Side-chain edits in a minibinder against a Xenorhabdus ANR family regulator

A tryptophan on one of the target's helices is the landmark of this site, with side chains from two binder helices gathered around its ring. The target is an ANR family transcriptional regulator from Xenorhabdus, and the binder is a 78-residue minibinder. Every structure and binding outcome here is computed rather than measured.

Target sequence: MKNETYLDIANTAIQMEKEEKYDLAASYWGKARSVATSINAQLWSEYRQEHNEKRHLLHTGYSKAKITLREGL

Starting binder: MSEKKRERLAVLLEEAKVFIKMAKKGGGEKGKEFYPIFSRIYDLVKNYPDEISDELLDRLVDEADKATEEIQAYVNSQ

This is the structural model for those sequences.
């Protein structure tokens, strides 16, 4: 119960964001949405999931571009 | 501009979109409170990314982090 509550799951997702683990953060926001009991919690968690999916792509894309730039020297 | 700074700006732009969506779709009074702030952040980052100093970027990210905490608290009170 305690680990399955919206707040606990959302706080875990935020911790993953702080650790730059955006794919995991998106997964936890999806889980938070599945247990959300209000429309605002459902929408917030949905938008955070989508945000972290994009953030993951941006993060890995910029990391790859940085590596490619170094290797091209 | 560094690649890390470019990533931070891109993330901030996407974060502003989240708050704008929340203001329009279901944020209630709290979401509407954030709309003017994040509409301006969106415009600034989209149109003038090279004009954003490191200090200003740190402050805008801090504003987004604080707004995240406030929305999360508001949502949990529903």
């Amino acid at each position: 119960m305690k680990n399955e509550t919206y707040l606990d799951i959302a706080n875990t997702a935020i911790q993953m964001e702080k650790e730059e683990k955006y794919d995991l953060a998106a997964s936890y926001w999806g889980k938070a949405r599945s247990v959300a009991t209000s429309i605002n919690a459902q929408l917030w968690s949905e938008y955070r999931q989508e945000h972290n999916e994009k953030r993951h792509l941006l993060h890995t894309g910029y990391s790859k571009a940085k590596i490619t730039l170094r290797e091209g020297l | 501009m560094s690649e890390k700074k470019r990533e931070r700006l891109a993330v901030l732009l996407e974060e502003a979109k989240v708050f704008i969506k929340m203001a329009k779709k279901g944020g209630g009074e709290k979401g509407k409170e954030f709309y003017p702030i994040f509409s301006r952040i969106y415009d600034l980052v989209k149109n003038y990314p090279d004009e954003i100093s490191d200090e200003l970027l740190d402050r805008l990210v801090d504003e987004a982090d604080k707004a995240t905490e406030e929305i999360q608290a508001y949502v949990n009170s529903q």

The tryptophan is target W44. The binder's first helix runs from there along target Y47, H51, L58 and Y62, passing the charged R48, E50, K54 and R55. Its third helix meets target W44 and the nearby Y6, L7 and A41. Edits always refer to the binder, and each mutant is compared with the working design, meaning the best one so far.

The first mutant is E14H, replacing a glutamate that forms a salt bridge with target K54. Carrying it, the binder is predicted to bind better than the start, so E14H enters the working design. The histidine lies against target E50 and K54. Nearby contacts shift too, with binder F19 reaching target Y47 and binder K25 pairing with target E46. A largely neutral ring may suit a spot flanked by opposite charges better than an acid does.

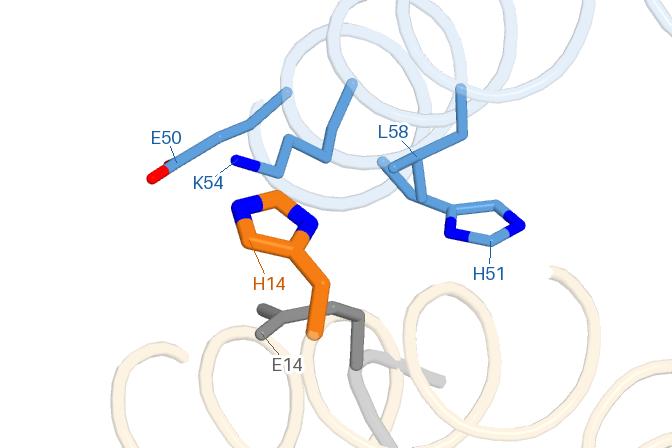
E14H beside target E50, H51, K54 and L58, with the old side chain gray, the new one orange and target residues blue. Each close-up shows one of several predicted models, with close polar atoms joined by dashes; the text follows the consensus of the predictions, so the two can differ.

E7K reverses the charge of a glutamate that now only grazes target L58 and H59. The computed verdict is destabilizing for binding. Lysine makes the same marginal contacts, and the salt bridge from binder E15 to target R48 disappears. Added positive charge may be unwelcome along this rather basic target helix.

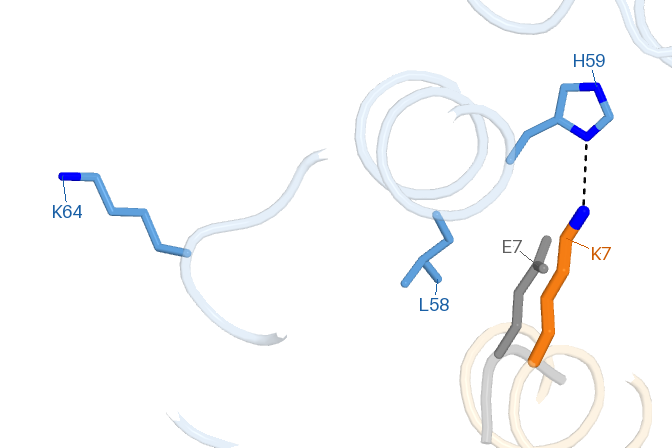
E7K with target L58, H59 and K64.

E15K changes the glutamate that pairs with target R48 and rests against target H51. Per the model, it probably lowers affinity a great deal. The binder can no longer be placed reliably, so there are no new contacts to read. A likely cause is that attraction to the arginine has become repulsion.

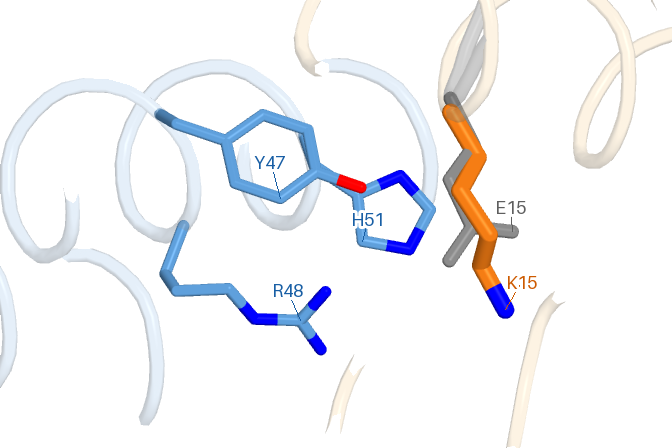
E15K laid onto the earlier design's pose, with target Y47, R48 and H51.

A10V enlarges an alanine that sits against target L58. Introducing it lowers predicted affinity. Valine touches the same leucine, so the contacts alone don't explain the loss. The space may be tight, and a beta-branched residue is also less comfortable in a helix than alanine.

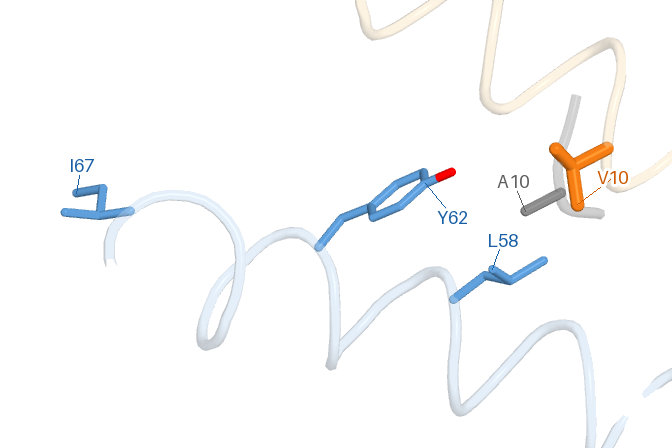
A10V with target L58, Y62 and I67.

V11L lengthens a side chain that leans on target R55. Modelled binding is far worse than that of the working design, and no dependable bound arrangement emerges. Both residues are hydrophobic, which points to shape: leucine may reach too far for the helices to sit together.

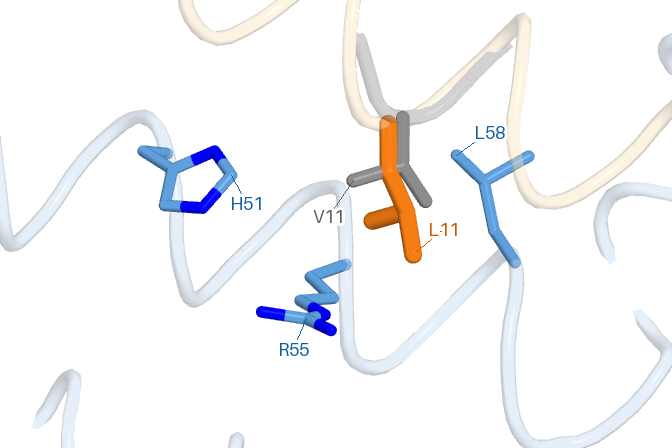
V11L laid onto the earlier design's pose, with target H51, R55 and L58.

E7Q turns the glutamate skimming target L58 and H59 into a neutral amide. With it, the binder is impaired in predicted binding. Glutamine keeps only a faint contact with target L58. Since lysine also loses ground here, the acid may offer a longer-range attraction that neither replacement makes up for with packing.

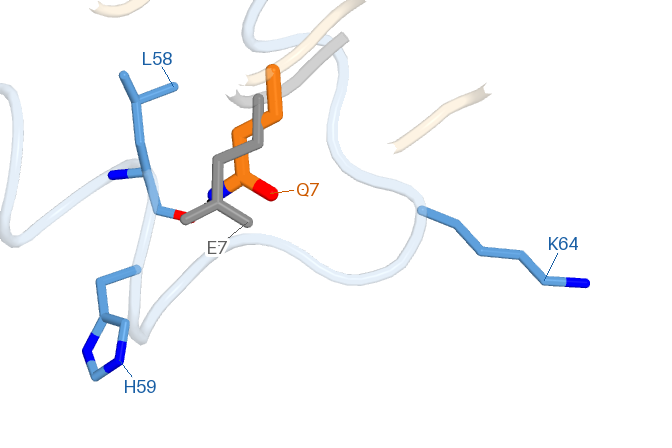
E7Q with target L58, H59 and K64.

H14K replaces the histidine lying against target E50 and K54. The computed verdict is strongly destabilizing for binding, and the complex is too uncertain to interpret. Lysine could in principle pair with target E50, but repulsion from target K54 and loss of the ring plausibly matter more.

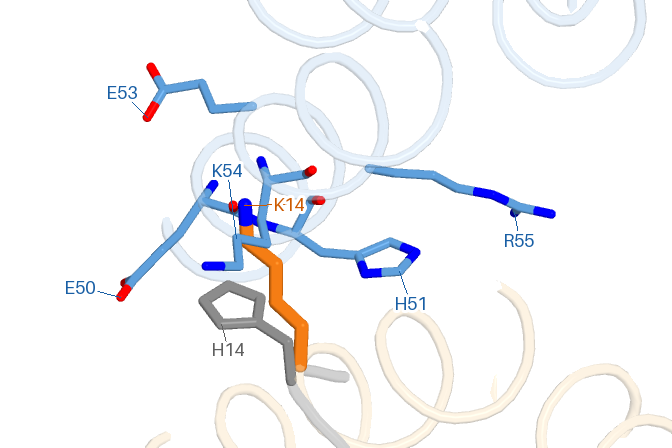
H14K laid onto the earlier design's pose, with target E50, H51, K54 and R55.

H14F puts a different ring in place of that same histidine between target E50 and K54. The model suggests it lowers affinity. Phenylalanine keeps both neighbors and adds target H51, so touching more residues is no guarantee of a gain. This charged patch seems to prefer a smaller ring that can hydrogen bond.

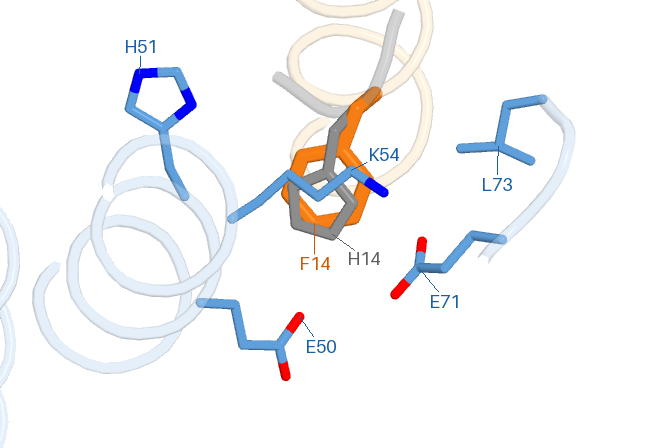
H14F with target E50, H51 and K54.

M22Q alters a methionine nestled among target L43, W44 and Y47. Introducing it reduces expected affinity. Glutamine touches target E46 and Y47 but leaves the leucine and tryptophan, presumably because a polar amide is a poor substitute for a thioether on a hydrophobic surface.

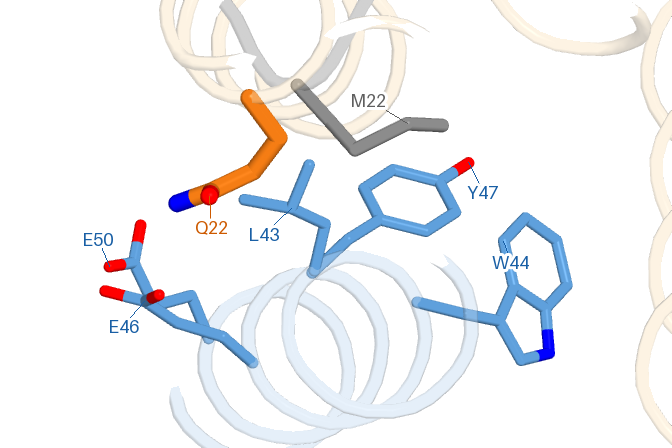
M22Q with target L43, W44, E46 and Y47.

E15S shortens the glutamate that reaches target R48 and H51. Predicted binding is far worse than the working design's, with no trustworthy placement of the binder. Serine brings no positive charge, so repulsion cannot be the whole story at this position. It probably gives up both the salt bridge and the packing, and it favors helices less.

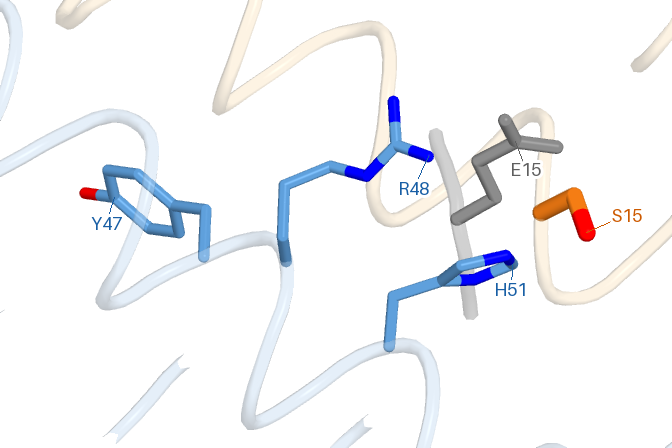
E15S with target Y47, R48 and H51.

E3L changes a glutamate near the start of the first helix that has no consistent target contact. Carrying it, the binder is improved in modelled binding, and the working design becomes E3L+E14H. Leucine settles against target Y62, A65, K66 and L69. The gain likely comes from extending the hydrophobic interface, where even a lysine offers its hydrocarbon stem for packing.

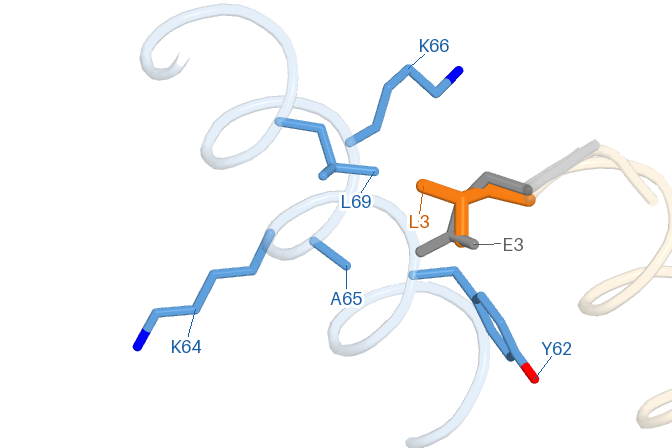
E3L with target Y62, A65, K66 and L69.

A10V is now made in this new background, where the alanine still meets target L58. The computed verdict is strongly destabilizing for binding. Valine keeps that contact, but binder L3 loses target A65 and L69, and binder R6 loses target Y62. Further along, binder F19, K21 and M22 pick up contacts. The pattern suggests that extra bulk at position 10 tilts the helix and lifts its near end.

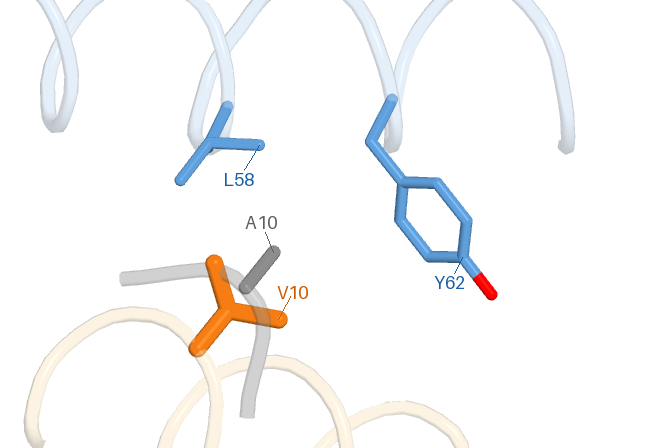
A10V with target L58 and Y62.

E7Y replaces a glutamate that, in the current working design, hydrogen bonds to target H59 and touches target Y62. Per the model, it probably boosts affinity by a large margin, making E3L+E7Y+E14H the working design. Tyrosine lies across target L58, H59 and Y62 and still hydrogen bonds to that histidine. Binder K4 gains target Y62, and binder H14 gains a hydrogen bond to target H51. Some contacts go, including the salt bridge from binder E15 to target R48. The broad ring apparently supplies packing that lysine and glutamine did not, enough to outweigh losing the acid, although those two were tried without E3L.

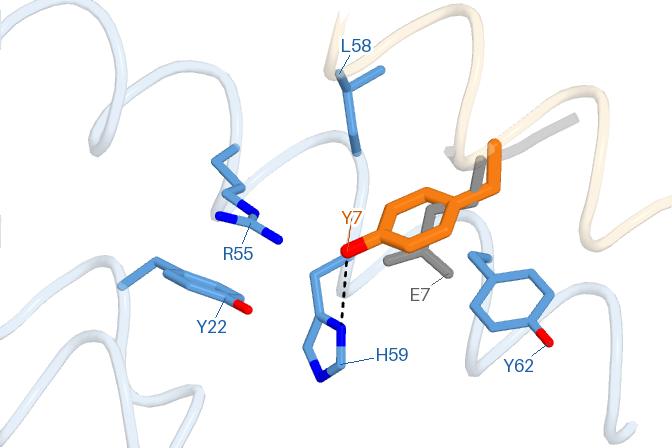
E7Y with target Y22, R55, L58, H59 and Y62.

K21R exchanges a lysine that forms a salt bridge with target E50. Introducing it keeps predicted affinity about the same, and the lysine stays. Arginine makes the same bridge, so either base seems to serve.

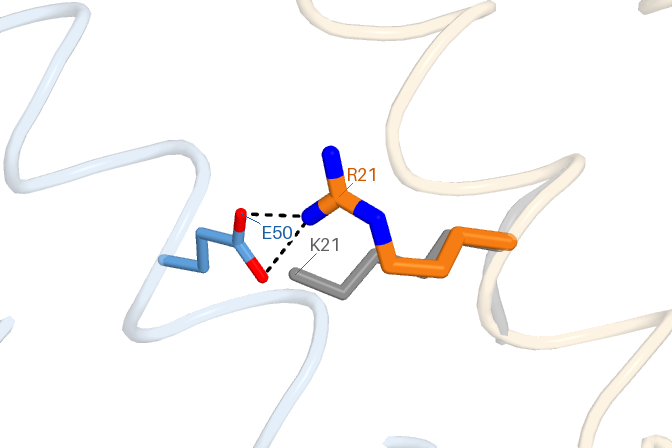
K21R with target E50.

K21Y removes the charge from that partner of target E50. Modelled binding is on par with the working design, which is left as it is. Tyrosine finds no lasting contact, while binder F19 gains target W44 and binder Q72 trades packing on that tryptophan for target Y6 and W29. Either the salt bridge contributes little or these shifts make up for it.

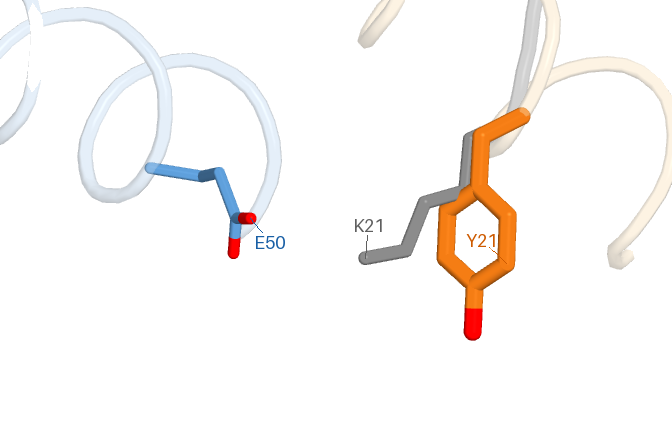
K21Y with target E50.

I71Y, on the third helix, replaces an isoleucine resting on target W44. With it, the binder is essentially unchanged in predicted binding, and the edit is not kept. Tyrosine maintains the contact, and binder Y74 gains a hydrogen bond to target N40. There appears to be room for a ring here but no clear reward.

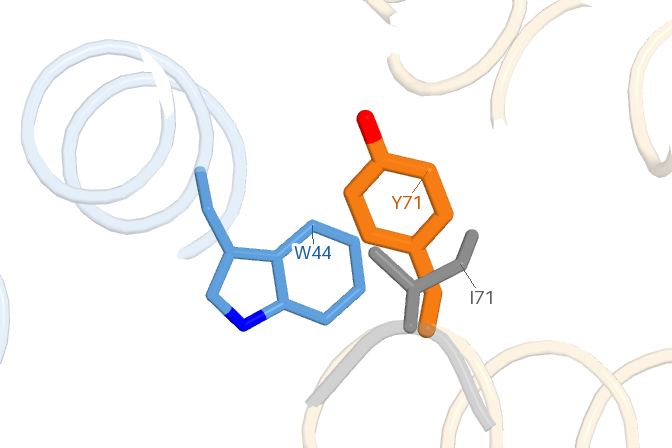
I71Y with target W44.

E15M changes a glutamate that still touches target H51 but no longer pairs with target R48. The computed verdict is neutral for binding, so the glutamate remains. Methionine also lies against target H51 and makes a backbone hydrogen bond with target Y47, while binder F19 and Q72 shift much as they do with K21Y. With the salt bridge already gone, a long side chain without positive charge may be enough. Lysine and serine were tried in an earlier background, so the comparison is imperfect.

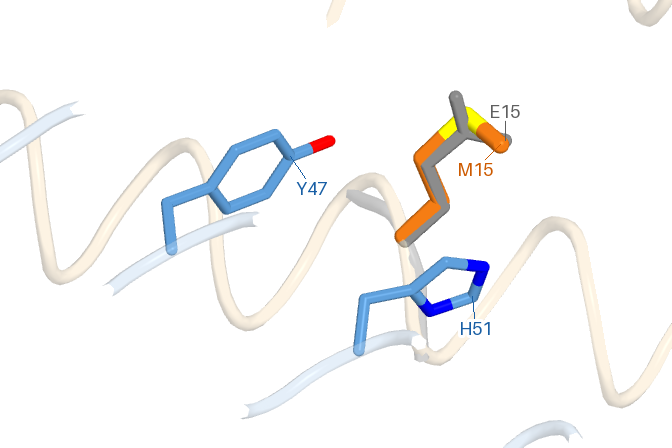
E15M with target Y47 and H51.

T68S trims a methyl group from a third-helix threonine that touches target W44. Per the model, it probably does not alter affinity, and it is not carried forward. Serine still reaches the tryptophan, while binder F19 gains packing on that ring and binder Q72 loses it. The methyl looks dispensable.

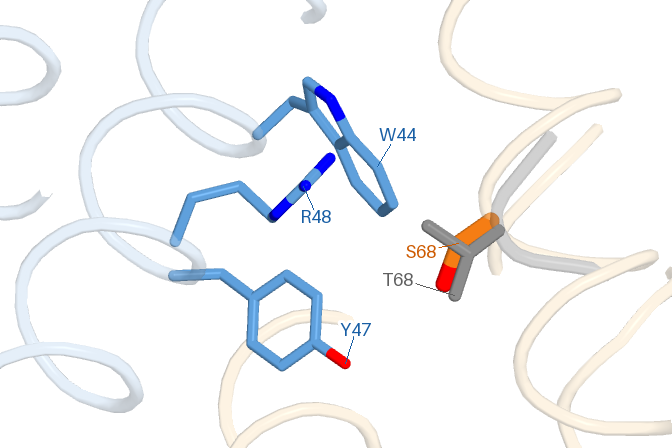
T68S with target W44, Y47 and R48.

The best design overall is E3L+E7Y+E14H, which has a confidently modelled interface and is predicted to bind far better than the start.

Final binder: MSLKKRYRLAVLLHEAKVFIKMAKKGGGEKGKEFYPIFSRIYDLVKNYPDEISDELLDRLVDEADKATEEIQAYVNSQ

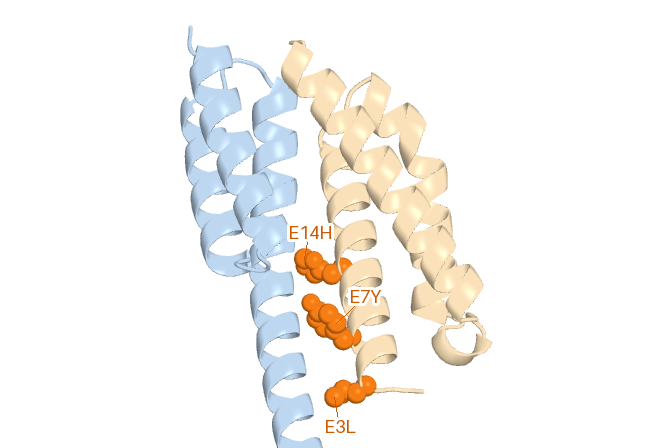
The whole final complex, with the target pale blue, the binder pale orange and the side chains of E3L+E7Y+E14H as orange spheres.

For this target, the predictions favor a long, closely fitted first helix. Near its start, they favor a hydrophobic residue such as leucine at binder position 3, against target Y62, A65 and K66, and tyrosine at 7 to cover target L58, H59 and Y62 while keeping a hydrogen bond. The middle does best compact, with alanine at 10 and valine at 11. Position 14 prefers the small polar ring of histidine among target E50, H51 and K54, and position 15 takes glutamate or, in the final background, methionine against target H51.

Around target W44, the models favor hydrophobic methionine at binder position 22. Binder T68, I71, Q72 and V75 complete that patch, though the last two were never varied. Positions 21, 68 and 71 tolerate the edits tried without a clear gain. The changes predicted to weaken binding, and so the ones to avoid, are extra bulk at 10 or 11, lysine at 7, 14 or 15, glutamine at 7 or 22, phenylalanine at 14 and serine at 15.